User: The target is the arsenite efflux transporter metallochaperone ArsD from Jeotgalibacillus.

Target sequence: MKKIQIFDPAMCCSTGVCGTSFDPDLPRVASVVSFLKQKNYPIERFNLTSEPHRFVENKTVQEALAKNPEGLPFTLVEGVIVQEGTYLSNQAFSEVTGIAADQFPSAGDAPKQKIRLSIQ

Starting minibinder sequence: SNDDDIDELIRAFKRGVRMLIRAARNNGSVEEAYEKALKKIEEEEKGKDGDKARLVLLLLRLIYRAAKKYAKKKEKN

A model of the two together, with the target as the first chain:
Amino acid sequence: MKKIQIFDPAMCCSTGVCGTSFDPDLPRVASVVSFLKQKNYPIERFNLTSEPHRFVENKTVQEALAKNPEGLPFTLVEGVIVQEGTYLSNQAFSEVTGIAADQFPSAGDAPKQKIRLSIQ
Amino acid sequence: SNDDDIDELIRAFKRGVRMLIRAARNNGSVEEAYEKALKKIEEEEKGKDGDKARLVLLLLRLIYRAAKKYAKKKEKN
């Protein structure tokens, strides 16, 4: 299975708020992450506010931020950045994971789980 | 060691982040919180790995920009 890592910008929560702005990709991506975790797919999601050490210790993320400080969010597959500035589509998640696209939750069908990225 | 140095920089950064978020949420001065956080990180970077310190300062600037956006939108709402 190809490991996925998502690096979020500061002050984003998974439910759709990035600072005070609503981003509809956030609830969709939260649904996808929850779905993949329920299937035991290797996926991690890090927030700059909560887990800055993950950004500092990842040389790929470190170099990408040096080149483009406004480049967050990043999505990495097997340690390689495949997306910058926005999140993968559900079709792209399907291609990376090998899970059929019709199994993924749609943008409006978030799972019942809630994840608070900024709690600690 | 270098590991101890980065841990100290990360601790100073996390403290600065908490000050910035608190200022933004409580209508405090985000600019004053940023200046205090910069000063603390600059004190911790003396004699440390300059590349790591520069990265931590870059990350703090990203947090500062986000906190300012948050504070501005609260004023409009």
């Amino acid at each position: 299975m190809k490991k996925i890592q998502i690096f979020d910008p500061a002050m984003c929560c998974s439910t759709g708020v990035c600072g005070t702005s609503f981003d509809p990709d956030l609830p969709r991506v939260a649904s996808v992450v929850s779905f993949l975790k329920q299937k035991n797919y290797p996926i991690e999601r890090f927030n700059l506010t909560s887990e800055p050490h993950r950004f500092v210790e990842n040389k790929t993320v470190q170099e990408a931020l040096a080149k483009n400080p406004e480049g967050l969010p990043f999505t990495l597959v097997e340690g390689v950045i495949v997306q910058e500035g926005t999140y993968l589509s559900n079709q792209a998640f399907s291609e990376v994971t090998g899970i059929a696209a019709d199994q993924f939750p749609s943008a409006g069908d978030a799972p019942k789980q809630k994840i608070r990225l900024s709690i600690q | 060691s270098n590991d101890d140095d980065i841990d100290e920089l990360i601790r100073a950064f996390k403290r600065g982040v908490r000050m910035l978020i608190r200022a933004a949420r409580n209508n405090g001065s985000v600019e004053e919180a940023y200046e205090k956080a910069l000063k603390k990180i600059e004190e911790e970077e003396k004699g440390k790995d300059g590349d790591k310190a520069r990265l931590v300062l870059l990350l703090l600037r990203l947090i500062y920009r986000a906190a300012k956006k948050y504070a501005k939108k609260k004023e409009k709402n």

Model: All structures and binding effects here are computed rather than measured, so they may be mistaken.

User: The first round changes the binder's L to F at position 59. What happens?

Model: L59, in helix 3, rests against the target's L48. The change is predicted to be tolerated, with no real gain, so L59 stays. The ring also reaches the target's P52, F55 and V56, suggesting room for a larger nonpolar group, while the binder's K73 loses a hydrogen bond to the target's S21.

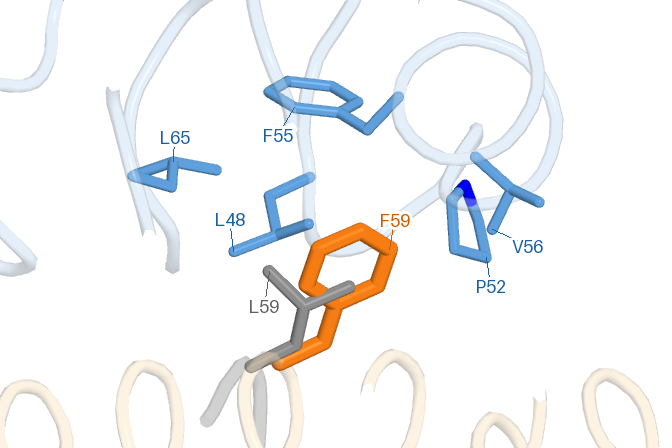
L to F at position 59 beside target L48, P52, F55 and V56, with the old side chain gray, the new one orange and target residues blue. Each close-up shows one of several predicted models, with close polar atoms joined by dashes; the text follows the consensus of the predictions, so the two can differ.

User: What about L to K at position 59?

Model: This replaces the same leucine next to the target's L48. The design ranks far lower, and no reliable bound arrangement emerges. Burying a charge in this greasy patch is probably costly.

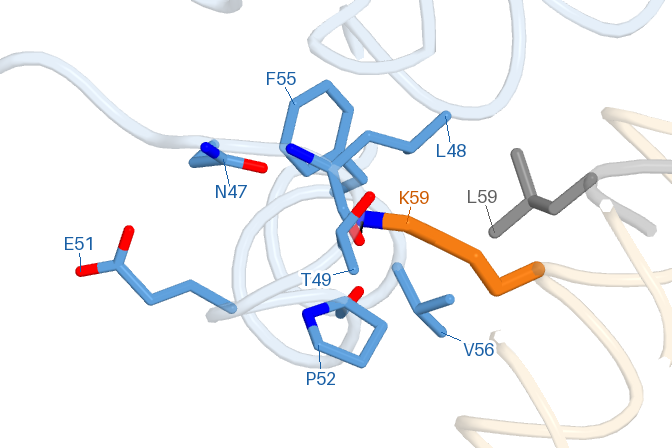
L to K at position 59, with target L48, P52, F55 and V56.

User: And I to R at position 21?

Model: I21, in helix 1, only grazes the target's M11 and T49. Arginine is predicted to improve binding and enters the working design. It lies lightly against the target's S14 and T15, while the binder's K52 gains contact with target V56 and its Y70 trades target M11 and T20 for V17. A polar side chain may suit this edge better.

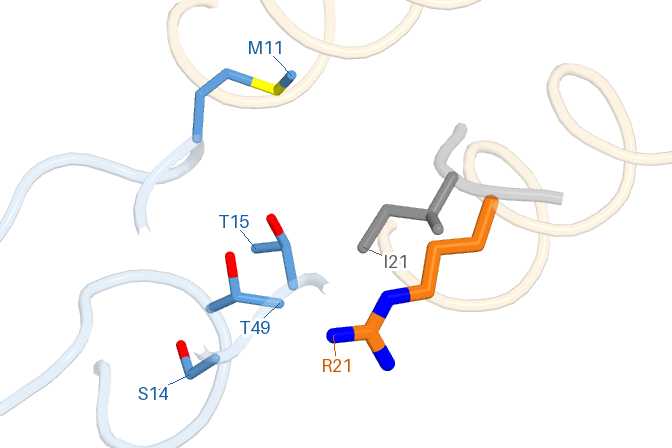
I to R at position 21, with target M11, S14, T15 and T49.

User: How does R to E at position 25 fare?

Model: R25, in helix 1, just brushes the target's T15. The ranking hardly moves, so R25 remains. Glutamate finds no lasting contact, and the binder's Y70 leaves target V17. Charge seems to matter little at this fringe.

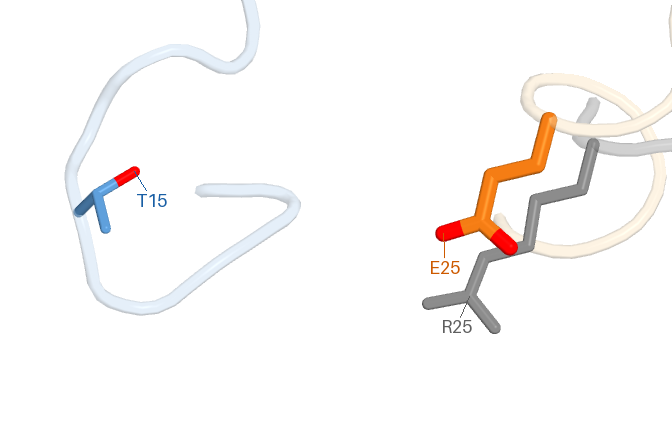
R to E at position 25, near target T15.

User: What does K to Q at position 73 do?

Model: K73, in helix 3, leans on the target's T20. Glutamine is predicted to be tolerated but is not adopted. It only skims T20, so close contact there appears dispensable.

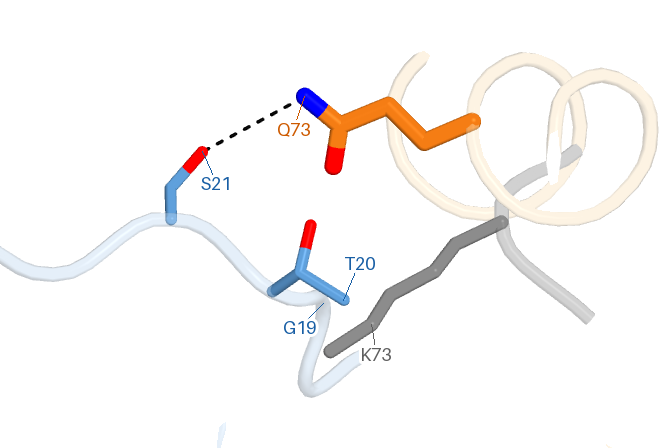
K to Q at position 73, with target G19, T20 and S21.

User: Next is L to M at position 59.

Model: The leucine still sits against the target's L48. With methionine the design ranks higher, and the working design now carries R21 and M59. The new side chain spans the target's L48, P52, F55 and V56. Phenylalanine reaches these too without a gain, so the difference may lie in how a flexible nonpolar chain fits among them.

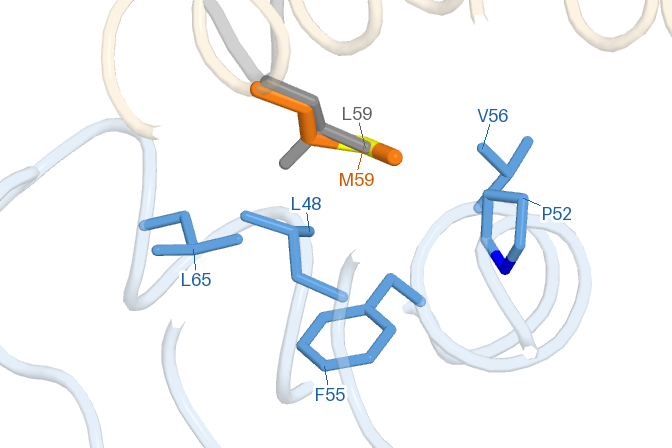
L to M at position 59, with target L48, P52, F55 and V56.

User: What about I to H at position 10?

Model: I10, in helix 1, touches the target's P52 in the working design. The change is predicted to be severely damaging. Histidine contacts the target's H53 and hydrogen-bonds to it, but the binder's K14 loses target P52, and its K52 loses hydrogen bonds to target Q62 and the V56 backbone. The polar ring probably disturbs a snug nonpolar fit.

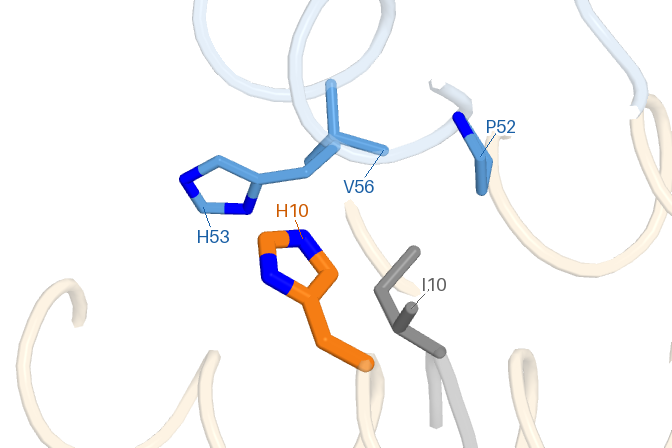
I to H at position 10, with target P52, H53 and V56.

User: And F to V at position 13?

Model: F13, in helix 1, also lies against the target's P52. Valine is predicted to impair binding greatly. It still touches P52, but the binder's K52 loses its hydrogen bonds and its I63 parts from target T49. The ring's bulk may support the surrounding interface.

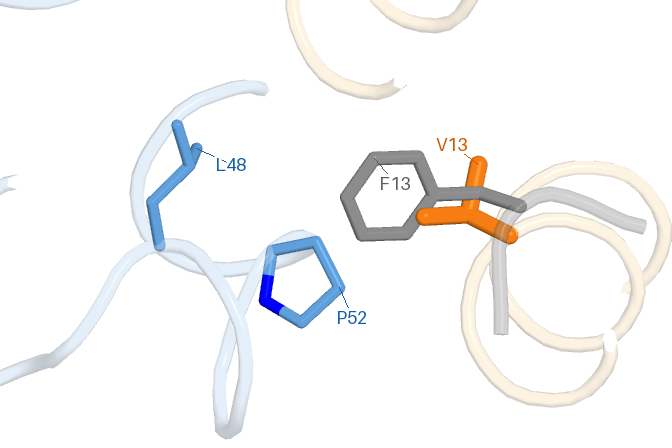
F to V at position 13, with target L48 and P52.

User: What happens with R to E at position 21?

Model: R21 now rests on the target's T15 and hydrogen-bonds to its backbone. The design ranks about level, and R21 stays. Glutamate merely grazes the target's T49, and the binder's K52 loses its bond to target V56. Since either charge serves, the earlier gain may come from replacing isoleucine with something polar.

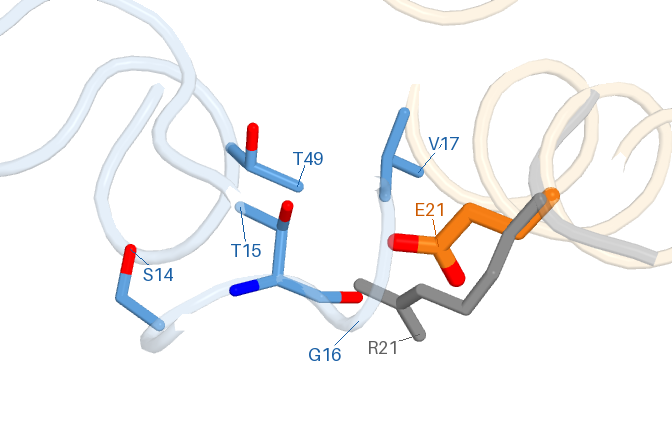
R to E at position 21, with target S14, T15 and T49.

User: How about R to K at position 65?

Model: The binder's R65, in helix 3, forms a salt bridge with the target's E70. The change is predicted to be neutral, so R65 is retained. Lysine makes the same bridge, suggesting that either positive side chain will do.

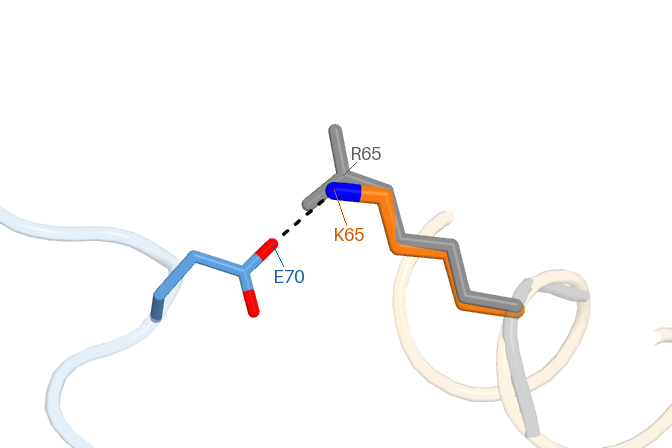
R to K at position 65, opposite target E70.

User: What does R to Y at position 61 do?

Model: R61, in helix 3, has only a glancing contact with the target's P69. Tyrosine ranks far lower, leaving no dependable model of the complex. So faint a contact does not explain so large a loss.

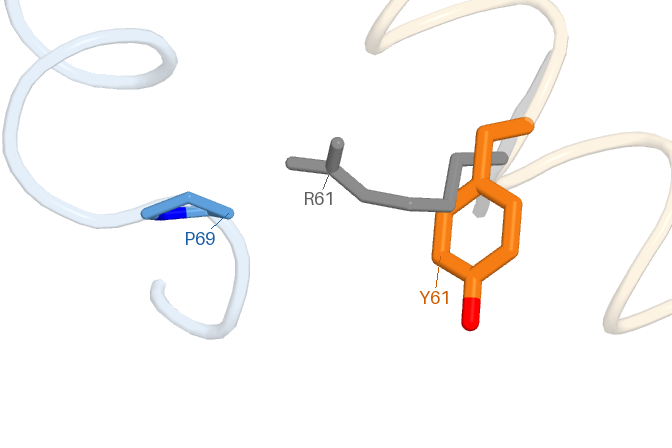
R to Y at position 61, near target P69.

User: And L to I at position 55?

Model: The binder's L55, in helix 3, nestles against the target's V56, Q62 and L65. Isoleucine is predicted to be tolerated, and the working design is unchanged. It keeps only the Q62 contact, and the binder's K52 loses its hydrogen bonds, so those bonds do not appear essential.

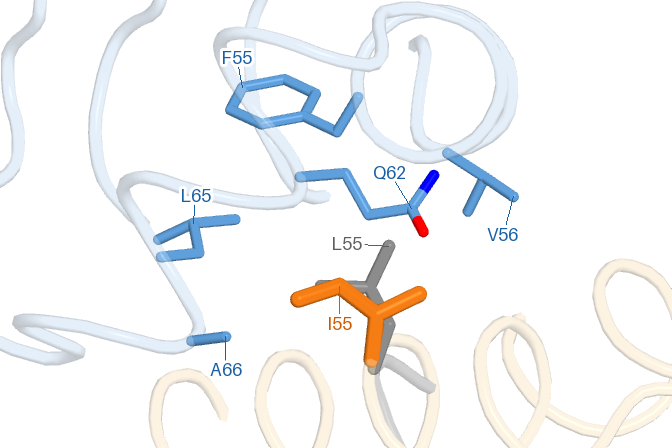
L to I at position 55, with target V56, Q62 and L65.

User: What about L to Y at position 55?

Model: This replaces the same leucine beside the target's V56, Q62 and L65. Tyrosine is predicted to be advantageous and joins R21 and M59 in the working design. It keeps those contacts, lies against the target's F55 and hydrogen-bonds to that residue's backbone. The binder's L62 also gains target L65, though its I10 leaves target P52. The ring probably fills the space better, with its hydroxyl as an anchor.

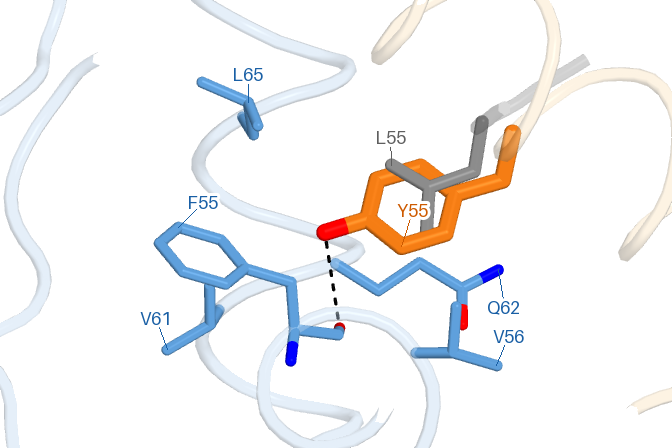
L to Y at position 55, with target F55, V56, Q62 and L65.

User: How does L to R at position 58 fare?

Model: L58, in helix 3, covers the target's L65 and P69. Arginine is predicted to impair binding sharply. It touches the target's A66 instead, while the binder's L62 loses target L65 and its R21 and K52 lose hydrogen bonds. A charged group likely cannot replace leucine on this nonpolar surface.

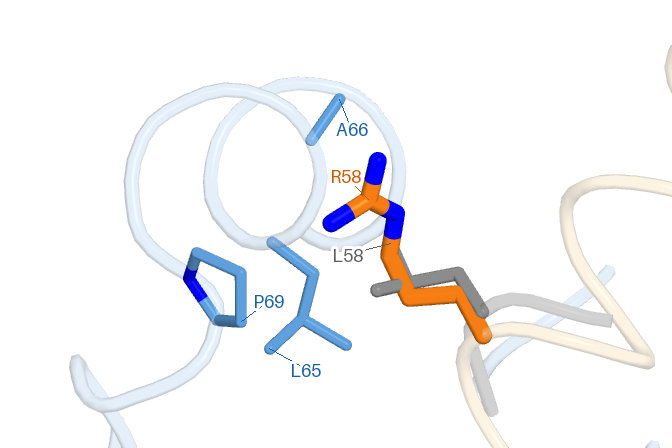
L to R at position 58, with target L65, A66 and P69.

User: And Y to V at position 55?

Model: The binder's Y55 contacts the target's F55, V56, Q62 and L65 and bonds to the F55 backbone. Valine ranks lower, so tyrosine stays. Of those contacts only V56 and Q62 remain, and the binder's L58 and L62 both lose target L65. Valine seems too short for the space and offers no hydroxyl.

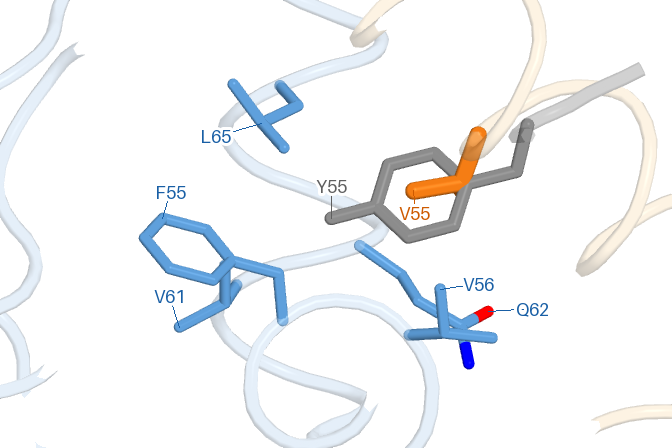
Y to V at position 55, with target F55, V56, Q62 and L65.

User: What happens with R to M at position 61?

Model: R61 lies just within reach of the target's P69. Methionine is predicted to be highly damaging, and like tyrosine it yields no trustworthy bound arrangement. Both remove a positive charge, which might matter to the binder's fold or its attraction to the target, but the contacts cannot settle this.

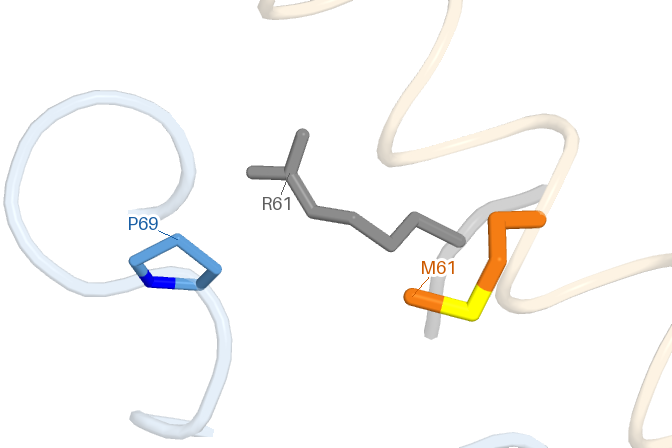
R to M at position 61, near target P69.

User: What about K to R at position 74?

Model: K74, in helix 3, makes no sustained contact with the target. The ranking is essentially unchanged, and K74 stays. Arginine finds no steady partner either, which probably explains the indifference, although the binder's R21 loses a hydrogen bond to the target's S14 backbone.

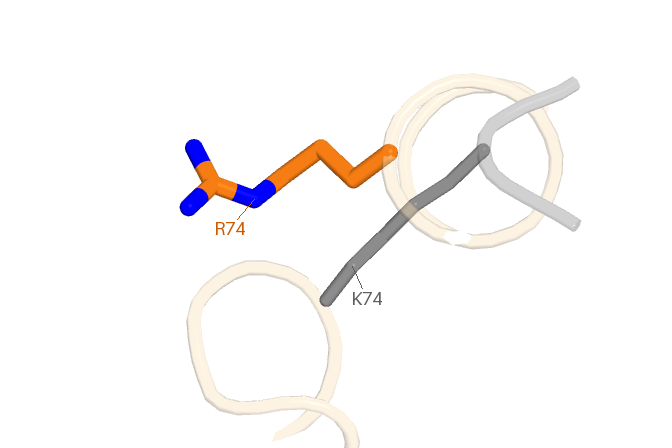
K to R at position 74, with no target residue close enough to show.

User: Which design is best overall?

Model: It combines I to R at position 21, L to M at position 59 and L to Y at position 55. It ranks far higher than the start, and its interface is predicted with confidence.

Final sequence: SNDDDIDELIRAFKRGVRMLRRAARNNGSVEEAYEKALKKIEEEEKGKDGDKARYVLLMLRLIYRAAKKYAKKKEKN

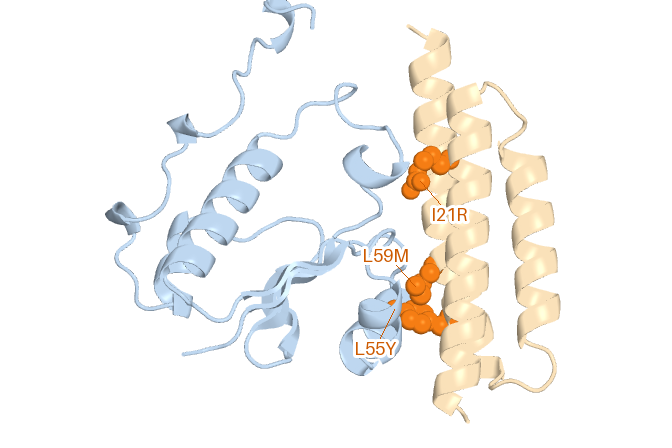
The final complex, with the target pale blue, the binder pale orange and the changed side chains as orange spheres.

User: What does this target want from a binder?

Model: The predictions favor nonpolar coverage of the target's L48, P52, F55, V56, L65 and P69. Binder helix 3 supplies most of it through a flexible methionine at 59, a tyrosine at 55 that also bonds to the target's backbone, and leucine at 58, alongside the untested L62 and I63. From helix 1, they favor nonpolar I10 and bulky F13 near the target's P52 and V56.

Around the edge, they favor a polar residue of either charge at binder position 21, arginine at 61, and arginine or lysine at 65 facing the target's E70. Binder positions 25, 73 and 74 accept the changes tried. The predictions argue against positive charges at 58 or 59, histidine at 10, shrinking 13 or 55 to valine, and uncharged replacements at 61.